Nanobody designs against ribonuclease P protein component

The target was ribonuclease P protein component: MSITSLKNQKEFELINKLGKKLHERYFILVIATKLPKIFLESKYNTFLGIKVSRKLSKKAVVRNKIKRRIRHLIRIIVSDSSFKAIKFAMIIIPRKGFEEINFSHLNYELSKVILRNM

The starting nanobody, numbered sequentially like the target, was: EVQLVESGGRLVRTGGSLRLSCAASGSVSSIFLTGWFRQAPGKEREVVALIHLDDGITWHADFVKGRFTISRDNAKNTVYLQMNSLKPEDTAVYYCAANSKDSIRAYWGQGTQVTVSS

Predicted structure:
């Protein structure tokens, strides 16, 4: 309930322009903490975009499965964690090897990167 | 399981200082993120400050920046909130919360009351 998706390409472009781009071993993260009014007026605190490259898989079904897995894991991490009350938007772009990371490792890595860049 | 116990909340005058403590016990080695939250009557709980325990990276909300400082003592498994230049609007119940590698949900203390008088 505290998280929603970025709705369209315009929102992706806005966060991509406003956010800080961070290159990590298993993912690229774009994070924006100073949000425009349209996000500040929302009842949601976390705005999530997910982009899965055709380089990871040419099959749309596979890319959508990866998106669903990422969305589920991030929802768990931010809904019941210390980040629940912080407004931010992020775009996650998985790199090769992302699916080898278990949930607790991903939670640890994401929380560290988010805090470092707030 | 992790247990968190806050202490140090009391009545203080405007401009005064106070230090809150959050003592952790149980499976403390799995905790990686600890923070302070507050809730005033009739308001939603809000994040005050966070600390990532392995590298000490901190974050403070804008409304407390320069006045409050989160810190830790790993030997005592205790996280502190040093509160300076207190204002009546800082009046709230203060909670500590921790994220653990072994749990999806955050652990919460029972809270400590801080009251700032004119």

All structures and outcomes described here were predicted by computation, and none was measured in an experiment.

The first design made the substitution W59I in the binder's CDR2, where the tryptophan had rested against target I86 and M118. The variant was predicted to bind worse than the start, which remained the running best. It could not be placed on the target with confidence, so no new contacts were available to explain the loss.

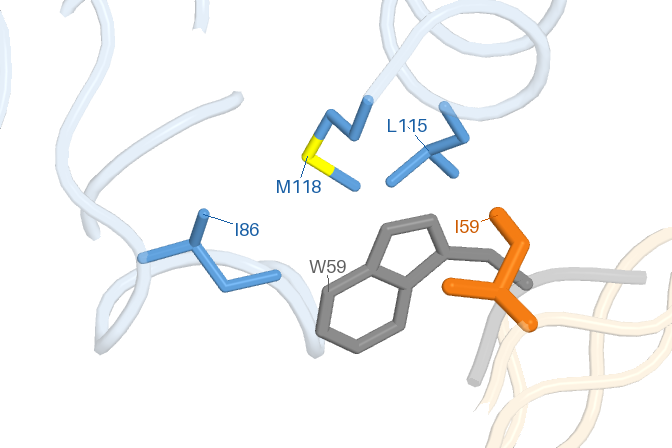
W59I beside target I86, L115 and M118, with the old side chain in gray, the new one in orange and target residues in blue. Only one of the repeated predictions is pictured each time, with dashes for its possible hydrogen bonds; a bond that most other predictions lack is treated as absent in the text.

The next design tried H52F, also in CDR2, replacing a histidine that touched target Y108, K112 and L115. Predicted affinity stayed about the same, and the substitution was not kept. The phenylalanine met K112, L115 and R116 as the binder shifted, and target F83 passed from binder L33 to framework residues F37 and V47. The larger ring seemed to trade one set of contacts for another of similar worth.

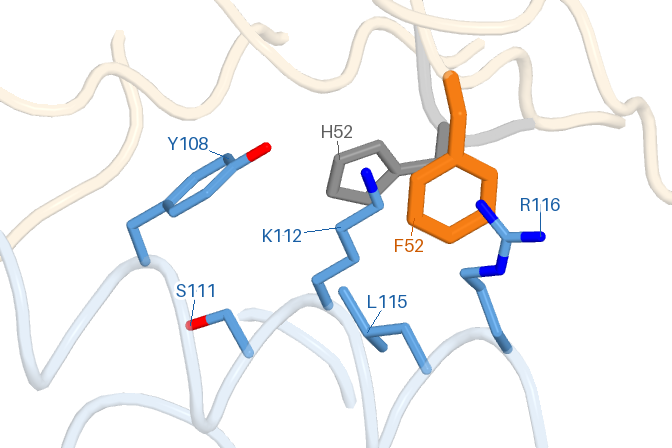
H52F with target Y108, S111, K112, L115 and R116.

K101T replaced a CDR3 lysine that lay against target Y108. Its computed effect on binding was unfavorable, and the start remained the running best. No reliable pose emerged, but a short, branched threonine may have been unable to reach along the tyrosine ring as the lysine's long carbon chain could.

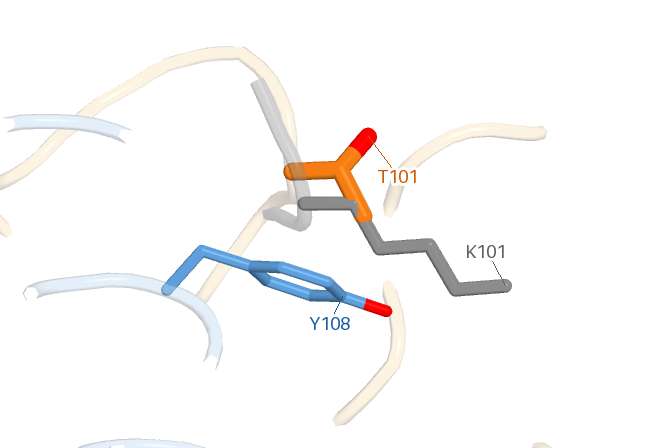
K101T near target Y108, with the old binder laid onto the new pose.

One design combined V28T, F32Y and L33R in CDR1 with H52L in CDR2. Binder V28 had no lasting contact, F32 touched target N107 and Y108, L33 touched target F83, and H52 touched target Y108, K112 and L115. The variant was expected to bind better and became the running best, carrying all four substitutions forward.

The new R33 formed a salt bridge with target D80 and leaned on L115. Binder Y32 kept target Y108, L52 kept target L115, and T28 still had no steady partner. Elsewhere, binder F37 reached target S81, while binder N99 lost its hydrogen bond to target S82. The new charge pair was a plausible source of the gain, although this design alone could not divide the credit.

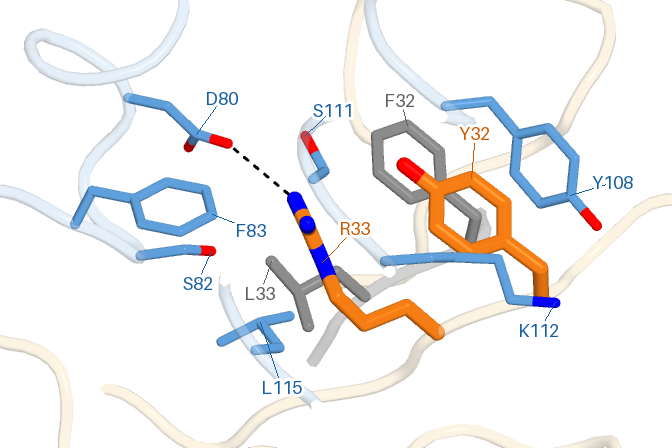
L33R and F32Y among target D80, S82, F83, Y108, K112 and L115.

I57T followed, at a CDR2 position that now rested against target R116. Predicted affinity went up, and this design became the running best. The threonine touched the same arginine, so the contacts did not explain the gain. A smaller, partly polar side chain may have suited this charged neighborhood better than a fully hydrophobic one.

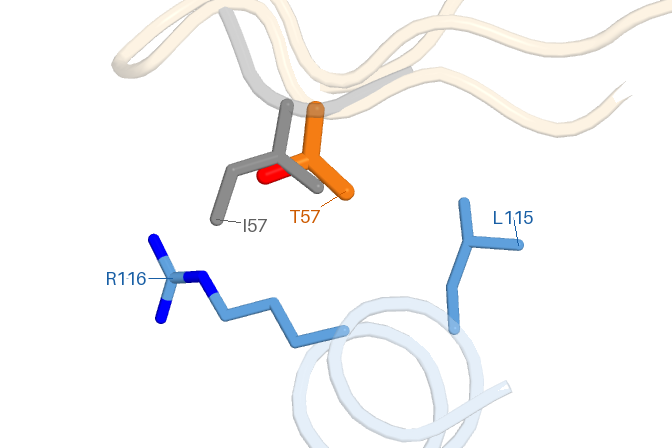
I57T beside target L115 and R116.

W59V returned to the CDR2 tryptophan, which in the running best covered target I86, L115 and M118. The predicted effect on binding was slightly favorable, and the substitution was kept. The valine only grazed L115. Binder R33 gained a hydrogen bond to target S82, and binder Y32 lost contact with target K112. Removing the bulky ring may have let the binder settle a little differently. Because the similar isoleucine had fared worse in the starting design, the result probably depended on the intervening substitutions or on exact shape, and did not show a general preference for small residues.

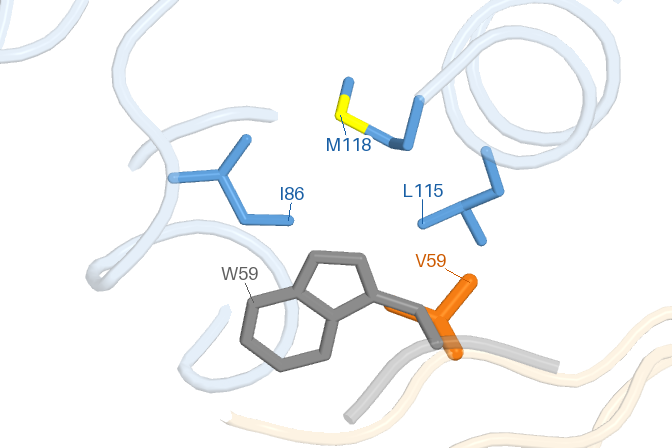
W59V beside target I86, L115 and M118.

R33W replaced the CDR1 arginine that paired with target D80, hydrogen-bonded to S82 and lay against L115. The variant was predicted to bind far worse than the running best and was dropped. Of those partners, the tryptophan retained only L115. Framework contacts also rearranged, and the salt bridge from binder E44 to target K84 disappeared. The large ring apparently supplied the arginine's nonpolar contact but could not replace its charge and hydrogen bonding.

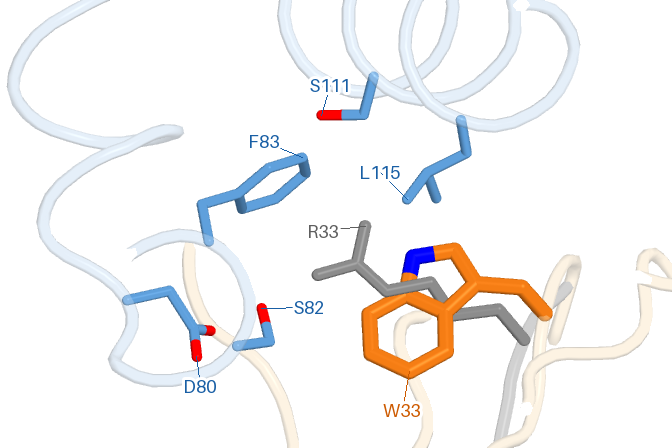
R33W with target D80, S82, F83, S111 and L115.

Y32F removed only the hydroxyl from the CDR1 tyrosine that sat against target Y108. Predicted affinity fell sharply, and the tyrosine stayed. The phenylalanine touched more of the target helix, at Y108, S111 and K112, but binder R33 and V47 lost their contacts with target S82, and binder E44 lost its salt bridge to target K84. No hydrogen bond from the hydroxyl had been evident, so its role was uncertain. In this background it may have favored a seating that preserved the contacts around S82.

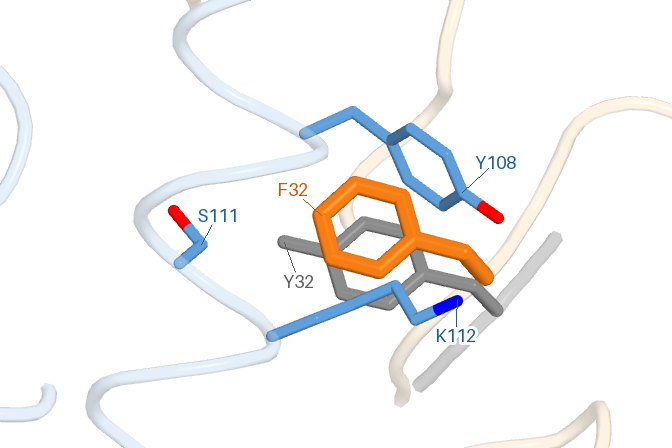
Y32F beside target Y108, S111 and K112.

Y32I put a branched aliphatic side chain in place of the same ring against target Y108. The computed effect on binding was strongly unfavorable, and the running best stood. The variant had no trustworthy pose to inspect. Together with the phenylalanine result, it suggested that hydrophobicity alone was not enough at this position.

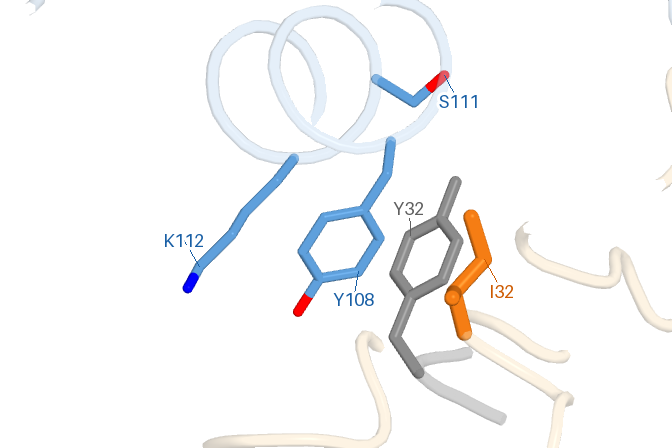
Y32I beside target Y108, S111 and K112.

Another design joined R33I and T34V in CDR1 with S100T and I104V in CDR3. Binder R33 had engaged target D80, S82 and L115, binder I104 had lain against target F103, S104 and N107, and neither T34 nor S100 had a steady partner. The variant was expected to bind far worse, and none of its substitutions was kept. I33 merely brushed target S111 and L115, while V104 held the isoleucine's contacts and added target I76. Binder V47 and L50 both left target S82. Losing the arginine's polar contacts was the likeliest cause, though the other substitutions could have contributed.

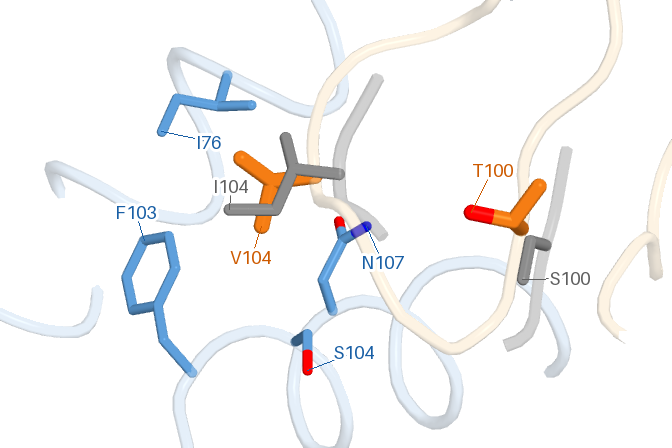
I104V and S100T with target I76, F103, S104 and N107.

R33H changed the arginine alone, again at its site against target D80, S82 and L115. Predicted affinity dropped steeply, and the arginine was retained. The histidine touched L115 but made neither the salt bridge nor the hydrogen bond, and a new hydrogen bond from binder N99 to target D80 did not appear to compensate. Histidine is shorter and mostly uncharged at neutral pH, so this result, like those with tryptophan and isoleucine, pointed to a need for reach and positive charge.

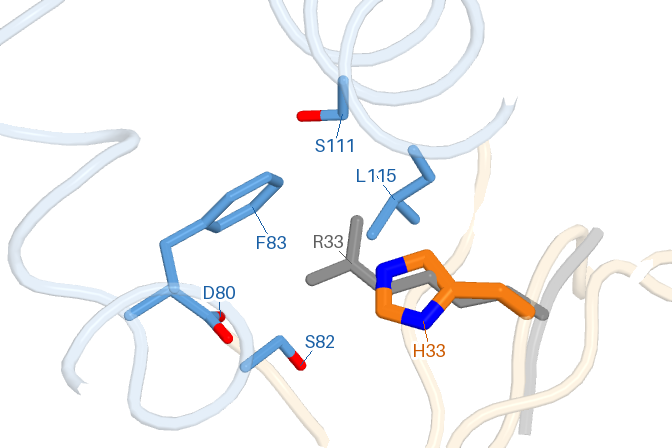
R33H with target D80, S82, F83, S111 and L115.

D55Y replaced a CDR2 aspartate that formed a salt bridge with target R116. The prediction for binding was strongly unfavorable, and the design was set aside. It yielded no dependable placement on the target. Tyrosine removed a negative charge and added bulk beside a basic patch, and either change could have done the harm.

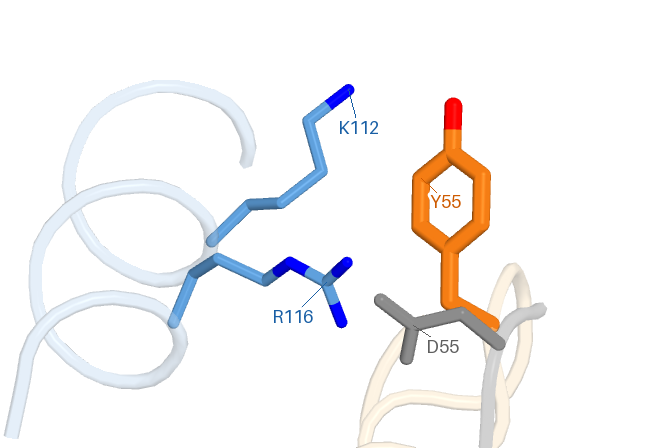
D55Y near target K112 and R116.

T57E altered the nearby CDR2 threonine, which by then only skimmed target R116. The variant was predicted to bind far worse, so the threonine stayed. Its pose was too uncertain to read. Although a glutamate might have paired with the arginine, binder D54 and D55 already did so, and another, longer acidic side chain may have crowded or repelled them.

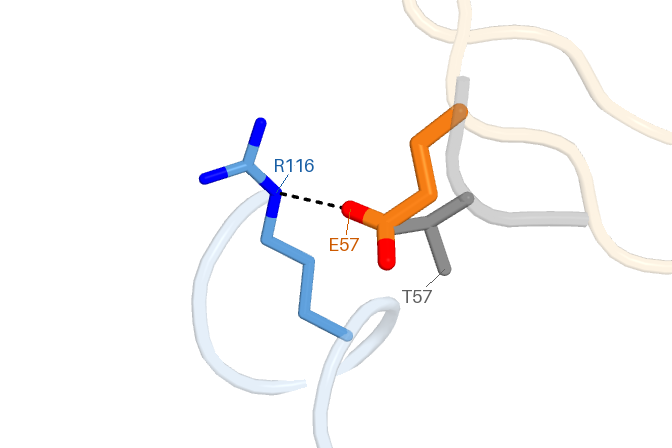
T57E beside target R116.

Y32M, D55Y, T57W and K101G together changed all three CDRs. Binder Y32 and K101 had both touched target Y108, while D55 had paired with target R116 and T57 had lightly contacted it. Predicted affinity went far down, leaving the running best unchanged. No convincing complex was obtained. D55Y had caused a large predicted loss by itself and may have been sufficient here, so little could be concluded about the other three.

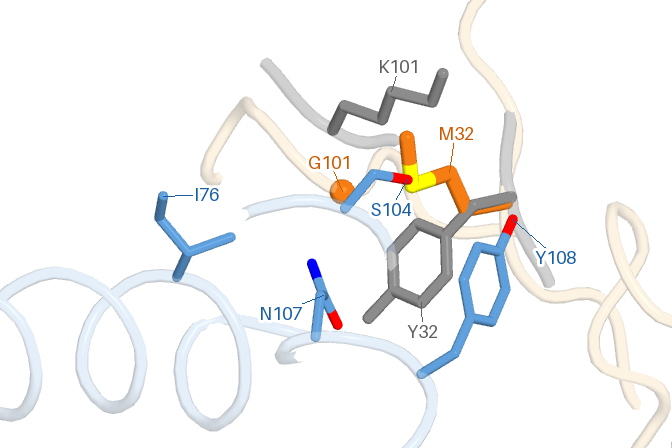
Y32M and K101G near target I76, S104, N107 and Y108, with the old binder laid onto the new pose.

S103R lengthened a CDR3 serine that made only glancing contact with target S104. The computed effect on binding was favorable, and this design became the running best. The arginine itself just brushed target S104 and N107. Farther away, binder V47 gained target K84 and A85, binder T57 settled against target R116, and binder E44 lost its salt bridge to K84. The arginine's own contacts hardly explained the gain, which may have come from a small adjustment across the interface.

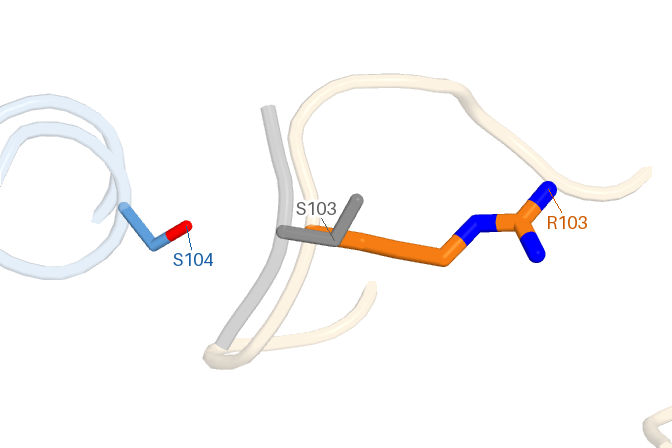
S103R beside target S104.

R103T then replaced that arginine, with its light contacts to target S104 and N107. The variant was expected to bind worse and was not kept. The threonine grazed only S104, and the contacts just gained by binder V47 and T57 were lost. This reversal supported an indirect benefit from arginine that neither serine nor threonine provided, though it did not separate length from charge.

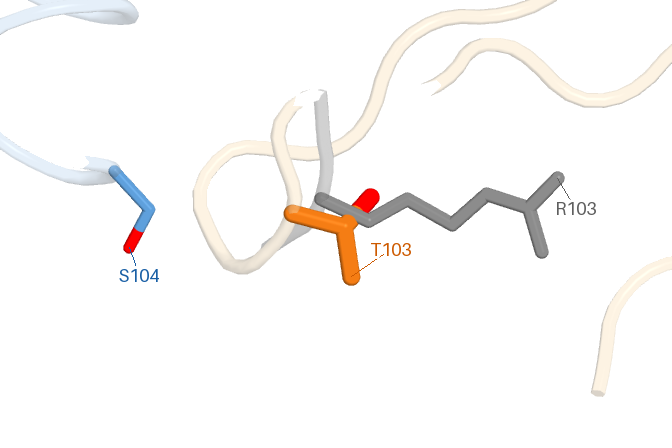
R103T beside target S104.

A further design combined Y32W, D54K, K101V and D102Q. Binder Y32 and K101 had rested on target Y108, D54 had formed salt bridges with target K112 and R116, and D102 had skimmed target S104. Predicted affinity fell a long way, and the running best stood.

The binder moved to a different pose, with W32 spread over target I76, I77, N107, Y108 and S111. K54 contacted target Y108, V101 made only faint contacts, and Q102 had no steady partner. Binder R33 gave up target D80, S82 and L115 for a hydrogen bond to the backbone of I77. Reversing a charge beside the basic patch and enlarging the ring could both have displaced the binder, but neither was tested alone.

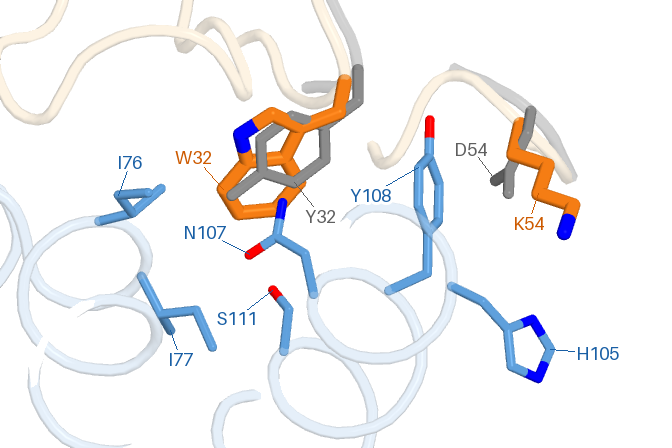
Y32W and D54K near target I76, I77, N107, Y108 and S111, with the old binder laid onto the new pose.

D55Q exchanged the CDR2 aspartate paired with target R116 for a neutral, slightly longer amide. The predicted effect on binding was strongly unfavorable, and the aspartate stayed. No pose could be assigned with confidence. Since both glutamine and tyrosine fared badly here, the missing negative charge was a likelier explanation than aromatic bulk.

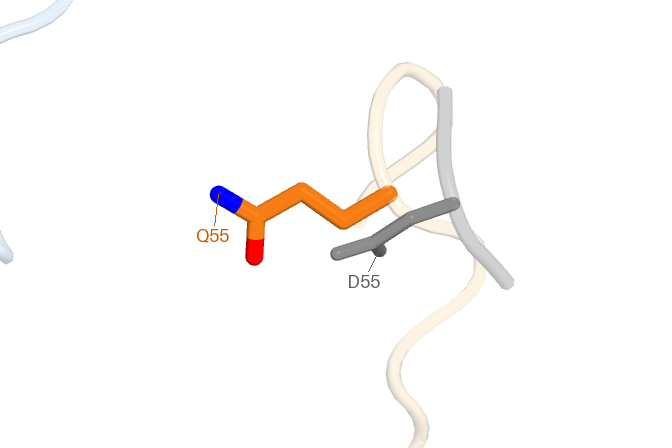
D55Q with the old binder laid onto the new pose and no target residue close enough to be drawn.

The best design overall was the one produced by S103R, which also carried V28T, F32Y, L33R, H52L, I57T and W59V. It was predicted to bind far better than the start, and its interface was modelled with confidence.

Its sequence was: EVQLVESGGRLVRTGGSLRLSCAASGSTSSIYRTGWFRQAPGKEREVVALILLDDGTTVHADFVKGRFTISRDNAKNTVYLQMNSLKPEDTAVYYCAANSKDRIRAYWGQGTQVTVSS

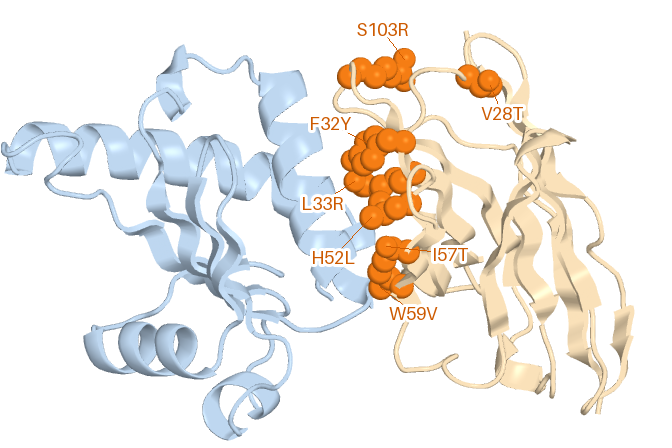
The whole final complex, with the target in pale blue, the binder in pale orange and the side chains that differ from the start as orange spheres.

The predictions favored a binder that matched two oppositely charged sites on the target. One called for arginine at binder position 33, reaching target D80 and S82. The other called for aspartates at binder positions 54 and 55, facing target K112 and R116, with firmer evidence for D55 because it was changed alone. Target Y108 was best served by tyrosine at binder position 32 and a long lysine at 101. Around these, binder L50 and L52 covered target L115, binder F37 and V47 lay along target S81 to A85, and binder I104 met target F103, S104 and N107, although the value of these nonpolar side chains was not isolated.

At the more lightly engaged binder positions, the predictions favored a small, neutral threonine at 57, arginine at 103 and, slightly and in this background, valine at 59. They disfavored removing the charge at 33 or 55, replacing the tyrosine at 32 even with phenylalanine, shortening the lysine at 101, and adding an acid at 57. Extra contact with the target helix around Y108 and S111 did not rescue predicted binding in any design that lost the hydrogen bond from binder R33 to target S82.